# Side-chain swaps in a nanobody against an eL8/eL30/eS12/Gadd45 domain protein

The target was a ribosomal protein eL8/eL30/eS12/Gadd45 domain-containing protein, possibly a single domain of it: MNNKDKALNLLGLAQRAGKLVTGQGPVLESIRSKRGYYVILAKDASPRSIKQFTDKCHSYEIALNLDYTSEEISRAIGKNRKSCSLTDRGFAKSFASLHR

The starting binder was a 121-residue nanobody: EVQLVESGGGLVQAGGSLRLSCAASGRPSDENVFGWFRQAPGKERTFVARIVRISGTTYYADSVKGRFTISRDNAKNTVYLQMNSLKPEDTAIYYCAASRVVGLSEGYAYWGQGTQVTVSS

The predicted pose of the binder on its target:
């Protein structure tokens, strides 16, 4: 199993553990409140969304990953979503280690 | 692995311009952000500019906004820093860096060896 598959499985685990916030509004709020430690946004999201998330993550110094498509993210978490945020430091650290 | 090599540093008079280049080689397809950092003598390395690969979006430290421009040539796998209206305070070793993630000042995985920029009054 490669690191991308391991990372997507980790998102699924985080979702089931209640440690993943999904959807644009809730994810952006997790950035502003610094309760989100690592954000994943679909690389096929609109240019406007990519700019919005990039600006917020830059300003609040929150990691932003753009390696996955909406389909990959949605399959991993069991919902149609373009964005999610890891709200647990342990999950965030583990996810980050797979994208060194 | 990614290897980063900076060039274009040198001695320039205040008010002058320099263009730094950072050539990336190896397997750079996974990096999502490239950045420039600088370290003045006796000081910590600080953020200067970054560019997001997929969107082309750029960010600048307040001290360089309006004077410095970061850009990227995807065909050449090269990132540039155009430095205009240089001041003695810009004197530093300039480092190119690459990361898979956007938004962090720490956690850049790949760094060049640096190029000296000296701005004389």
């Amino acid at each position: 199993m490669n690191n991308k598959d391991k990372a997507l499985n980790l998102l699924g685990l985080a979702q089931r553990a209640g440690k993943l916030v999904t959807g644009q509004g809730p994810v952006l709020e997790s950035i502003r409140s610094k309760r989100g430690y690592y954000v994943i946004l679909a690389k096929d999201a609109s240019p406007r969304s990519i700019k919005q998330f990039t600006d917020k993550c830059h300003s609040y110094e929150i990691a932003l990953n753009l390696d996955y498509t909406s389909e990959e993210i949605s399959r991993a978490i069991g919902k149609n979503r373009k964005s999610c945020s890891l709200t647990d430091r342990g999950f965030a650290k583990s996810f980050a280690s797979l994208h060194r | 692995e990614v290897q980063l090599v900076e060039s274009g540093g040198g001695l320039v008079q205040a008010g002058g311009s320099l263009r730094l280049s950072c050539a990336a080689s190896g397997r750079p397809s996974d990096e999502n952000v490239f950045g420039w950092f600088r370290q003045a003598p006796g000081k910590e390395r600080t953020f200067v500019a970054r560019i997001v690969r997929i969107s082309g979006t750029t960010y600048y430290a307040d001290s360089v906004k309006g004077r410095f421009t970061i850009s990227r040539d995807n065909a050449k796998n090269t990132v540039y820093l155009q430095m205009n209206s240089l001041k003695p305070e810009d004197t530093a070793i300039y480092y190119c860096a690459a990361s898979r993630v956007v938004g962090l000042s720490e956690g850049y995985a790949y760094w060049g060896q640096g190029t000296q920029v000296t701005v004389s009054s």

The site included a helical face bearing the target's T54, D55 and H58, and loops bearing its K43, A63, L64, D67 and H99. The nanobody approached it mainly through CDR2 and CDR3.

Nothing was measured, and all structures and binding outcomes were computed. Each mutant was compared with the parent, the best design up to that point. Numbering runs sequentially along each chain rather than by an antibody scheme. Residues belong to the binder unless assigned to the target; both chains have an R100.

## 1. S29F, V33N, T57I and S105T

Basically, these four swaps pushed predicted binding upward, and the mutant became the parent. In CDR2, T57 had only grazed the target's K51 and D55, whereas isoleucine packed against the carbon-rich parts of target K51 and T54. The other new residues made no lasting contact. Elsewhere, R27 and R53 gained polar contacts, while N32 lost its hydrogen bond to target D67. Better nonpolar packing may have helped, but no swap was isolated.

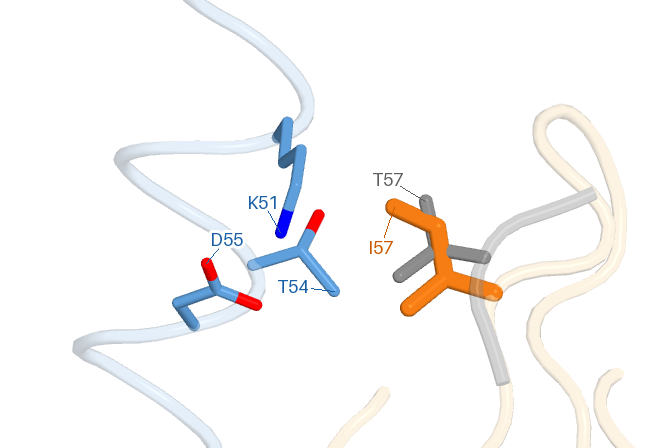
T57I beside target K51, T54 and D55, with the old side chain in gray, the new in orange and target residues in blue. In every panel, a dashed line is a polar contact in that particular model; the description keeps to bonds found in a majority of the models.

## 2. R27L, V52I, I57F and Y59R

This mutant seemed, in the prediction, to bind less strongly than the parent, which was retained. It could not be placed reliably on the target. In the parent, R27 hydrogen-bonded to the backbone of target R100, while V52, I57 and Y59 all lay against target T54. Reshaping these three CDR2 neighbors together may have spoiled their fit to the helix.

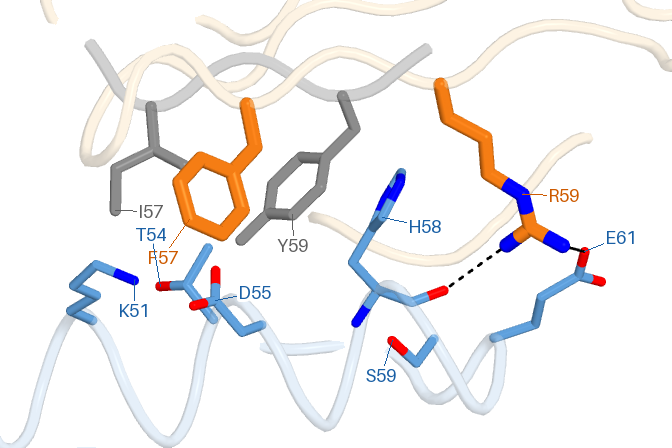
Y59R and I57F near target K51, T54, D55 and H58.

## 3. R100V

R100V was expected to weaken binding greatly and was discarded. The CDR3 arginine had formed a salt bridge with target D67 and packed against target H99. The mutant had no dependable bound structure, plausibly because short, neutral valine offers neither the reach nor the charge to pair with the aspartate.

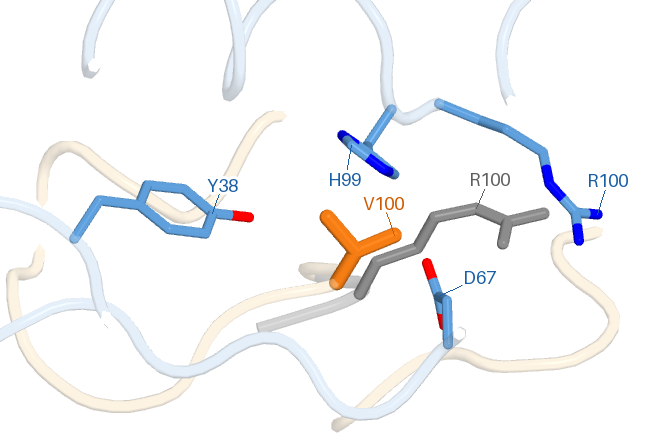
R100V near target D67, H99 and R100.

## 4. D30S and N32Y

With D30S and N32Y, the predicted result was a large improvement in binding, and both were carried forward. Neither old CDR1 residue had held a stable contact, nor did S30. Y32, however, packed on the target's terminal R100 and hydrogen-bonded to its backbone, while V102 regained packing on target L64. Tyrosine's long ring and hydroxyl offer a likely explanation, although removing the charge of D30 may have contributed.

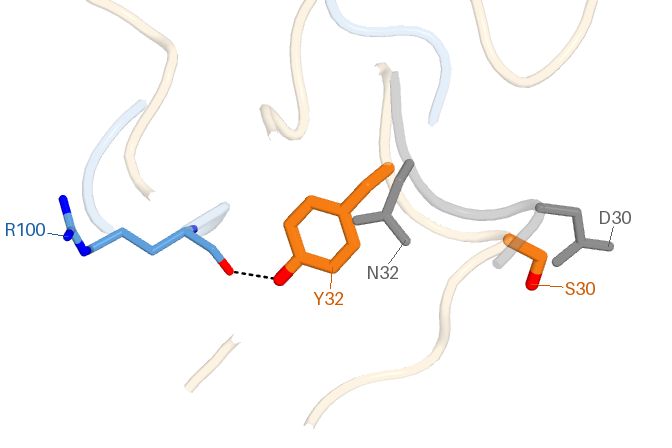
N32Y and D30S near target R100.

## 5. Y32N and I57T

Basically, Y32N and I57T drove predicted binding sharply downward, so the parent stood. Both restored starting residues. N32 lost tyrosine's hold on target R100, and T57 lost isoleucine's packing on target K51 and T54. The pair evidently mattered, though their separate shares remained unknown.

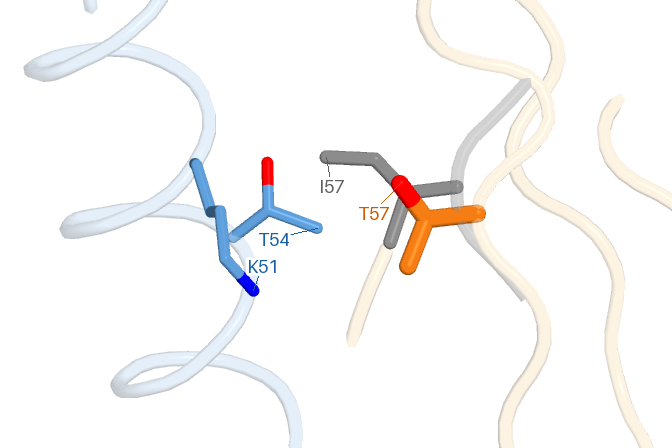
I57T beside target K51 and T54.

## 6. Y59H

The Y59H mutant appeared in the model to bind less strongly than the parent and was set aside. This CDR2 histidine still packed on target T54 and H58 and hydrogen-bonded to target D55. It lacked tyrosine's bonds to the backbone of target T54 and D55, and its packing on the latter. V101 and L104 also lost their packing on target A63. The smaller ring probably could not span as much of the helix.

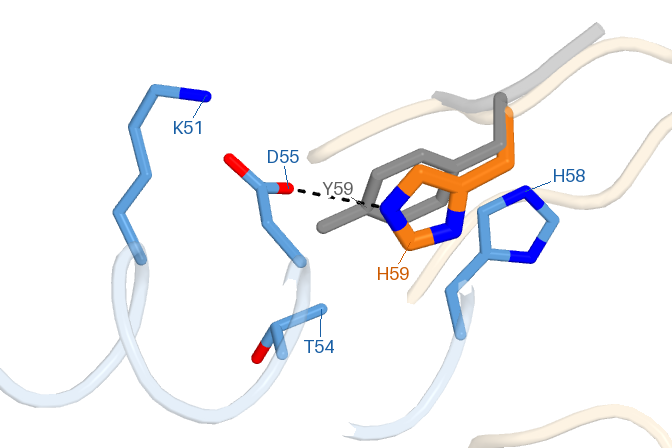
Y59H against target T54, D55 and H58.

## 7. Y59M and R100K

Y59M with R100K was expected to weaken binding severely, and neither was kept. No trustworthy complex emerged. Methionine lacks the ring and hydroxyl that Y59 had set against the target helix. Lysine retains the charge that paired with target D67, but not arginine's flat, hydrogen-bonding guanidinium group. Either change, or both, could have been responsible.

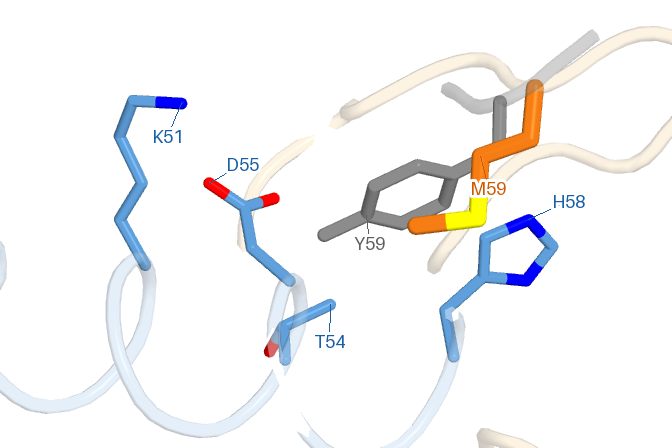
Y59M near target T54, D55 and H58.

## 8. S55G

When the binder took on S55G, the computed result was an improvement in binding, making this mutant the parent. The CDR2 serine had only brushed target I50, and glycine made no lasting contact. Its neighbors gained instead: I54 packed on target K43, I57 reached target I50, and Y59 added a hydrogen bond to target T54. Glycine's small size and backbone freedom may have let the loop settle closer.

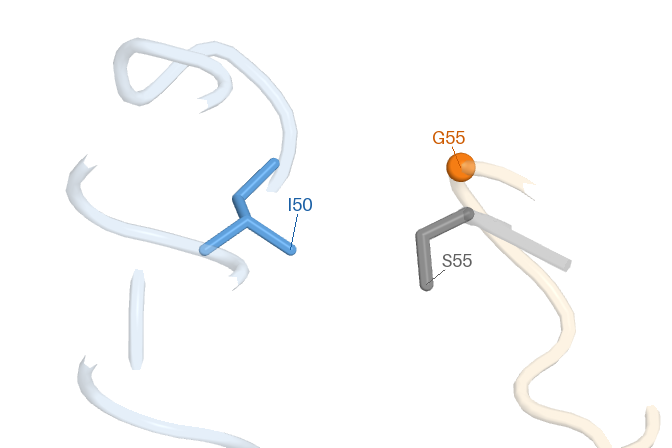
S55G near target I50.

## 9. I54L

Basically, I54L left predicted binding about where it was, and the parent kept isoleucine. Both side chains packed on target K43 and L66. This CDR2 position apparently accepted either branching pattern in a nonpolar residue of the same size.

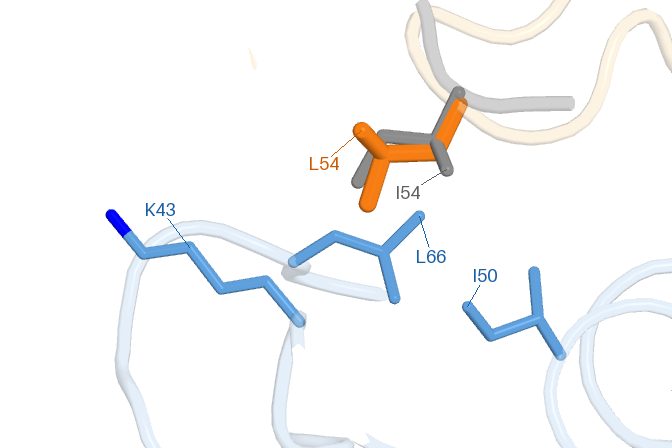
I54L beside target K43, I50 and L66.

## 10. E31Y, Y32H, V101E and V102I

This mutant seemed, by computation, to bind far less strongly than the parent and was dropped. Position 31 remained out of contact, and H32 lost tyrosine's hold on target R100. In CDR3, E101 kept valine's packing and added a hydrogen bond to target Y38, but brought a charge beside nonpolar target A63 and L64. I102 kept the backbone bond to target L64 while trading target T54 for L66. The lost tyrosine and the cost of desolvating glutamate were both plausible causes.

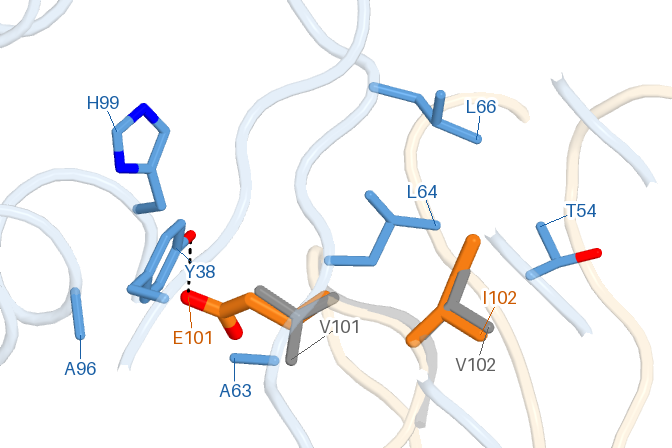
V102I and V101E among target Y38, T54, A63, L64 and L66.

## 11. G103S and L104Y

These CDR3 swaps were expected to weaken binding greatly and were not adopted. G103 had lain lightly against target C57, H58, E61 and I62. Serine packed on target A63, formerly the partner of L104, while Y104 merely skimmed target E61. CDR2 also lost contacts with target K43 and T54. The added bulk may have shifted the binder on the site.

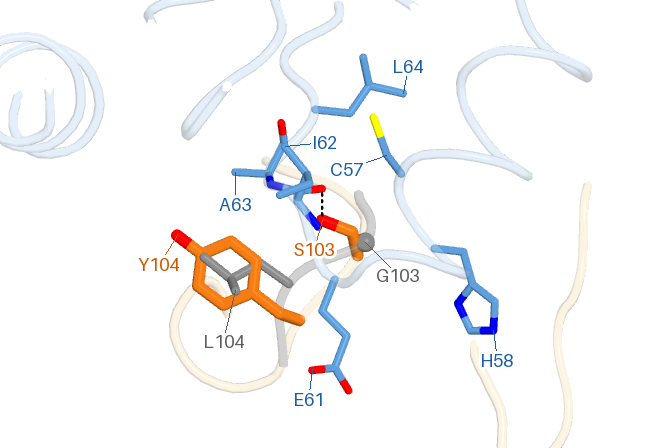
L104Y and G103S near target H58, E61, I62 and A63.

## 12. Y32F and R100V

With Y32F and R100V, the predicted result was a large loss of binding, leaving the parent in place. V100 still packed on target H99 and R100 but had no salt bridge to target D67. F32, lacking the hydroxyl, held no stable contact. Since R100V alone had already been very damaging in an earlier parent, the cost of Y32F could not be judged.

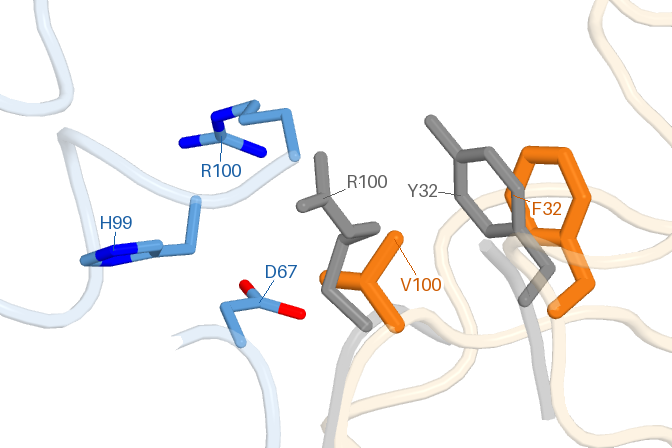
R100V and Y32F near target D67, H99 and R100.

## 13. R53V, V101I, G103V and T105R

Basically, these swaps sent predicted binding far downward, and none was carried on. In CDR2, V53 lost arginine's hydrogen bond to the backbone of target L66. In CDR3, I101 kept target Y38 but exchanged target A63 and L64 for N65. V103 scarcely met target A63, and R105 found no partner. With V52 and V102 also no longer packing on target T54, a crowded CDR3 and the missing arginine may both have loosened the fit.

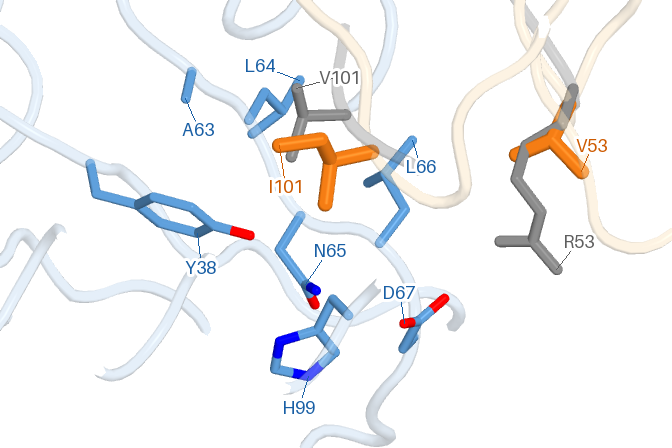
V101I and R53V near target Y38, A63, L64, N65 and L66.

## 14. I57L and V102M

The modelled mutant appeared to bind far less strongly than the parent, which was kept. L57 still packed on target K51 and T54 but no longer on target I50. M102 preserved valine's contacts and added target H58. Yet V52 lost its packing on target T54, Y59 its bond to that residue's backbone, and I54 moved from target K43 to I50. These modest shifts did not fully explain so large a loss.

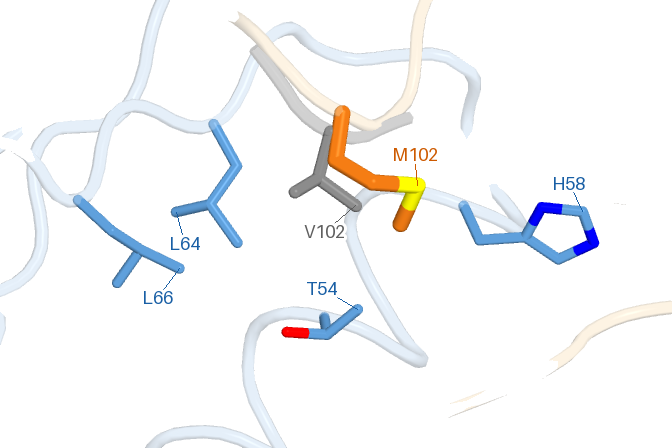
V102M among target T54, H58, L64 and L66.

## 15. R53G

R53G was expected to weaken binding markedly and was rejected. Glycine lost the hydrogen bond to the backbone of target L66, and V52, Y59 and V102 each lost a contact with target T54. The arginine thus seemed to brace the wider interface as well as supply its own bond.

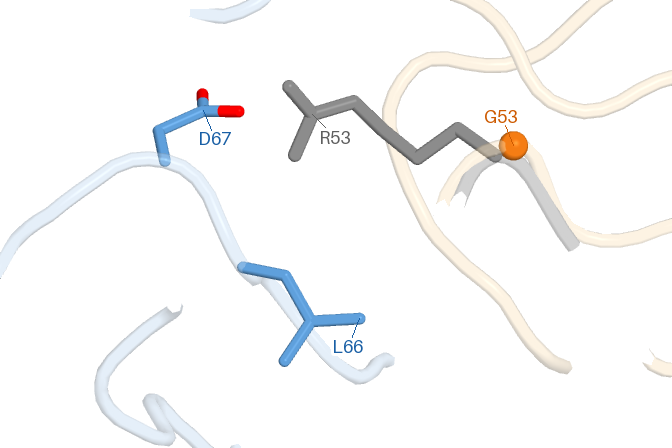
R53G near target L66 and D67.

## 16. R27D, R53K, Y59R and R100H

When the binder took on these swaps, the computed result was a large loss of binding, and the parent remained. K53 formed a salt bridge with target D67, and R59 formed one with target D55. However, K53 lost the bond to target L66's backbone, and R59 gave up target T54. H100 bonded to target R100's backbone but lost the bridge to target D67, while D27 and Y32 lost their bonds to that backbone. The new charge pairs apparently could not replace the original network.

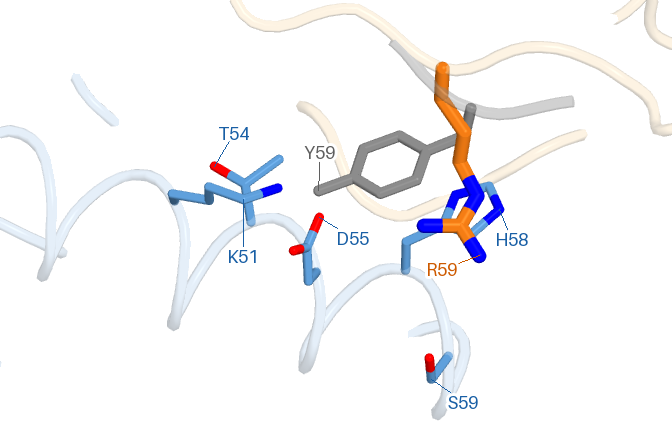
Y59R beside target T54, D55 and H58.

## The best design and what the target favors

The best design was mutant 8, carrying S29F, D30S, N32Y, V33N, S55G, T57I and S105T. It had a confidently modelled interface and was predicted to bind far better than the start: EVQLVESGGGLVQAGGSLRLSCAASGRPFSEYNFGWFRQAPGKERTFVARIVRIGGITYYADSVKGRFTISRDNAKNTVYLQMNSLKPEDTAIYYCAASRVVGLTEGYAYWGQGTQVTVSS

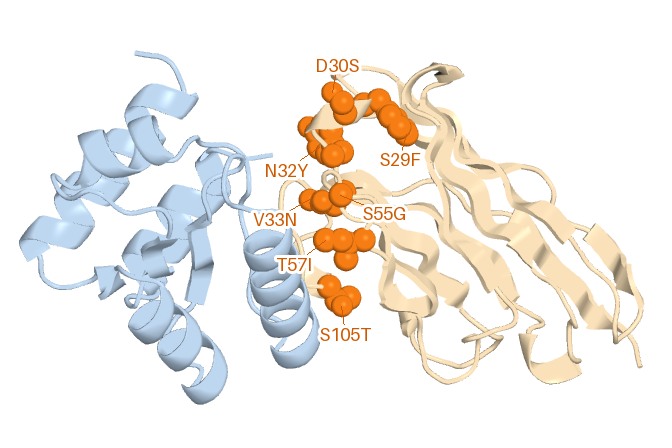
The final complex, with the target in pale blue, the binder in pale orange and the side chains that differ from the start as orange spheres.

Single swaps gave the clearest guidance. The predictions favored Y59 across the target's T54, D55 and H58, R53 reaching the backbone of target L66, and R100 paired with target D67. They preferred glycine to serine at 55 and accepted isoleucine or leucine at 54.

Combined swaps gave less certain support for tyrosine at 32 against target R100 and for isoleucine at 57 against target I50, K51 and T54. They also favored a compact, nonpolar V101, V102, G103 and L104 along the loop bearing target A63 and L64, with V102 bonded backbone to backbone.

The predictions argued against shortening the key arginines and tyrosines, adding bulk or charge to that CDR3 stretch, and giving up a fitted network of hydrogen bonds and packing for new salt bridges.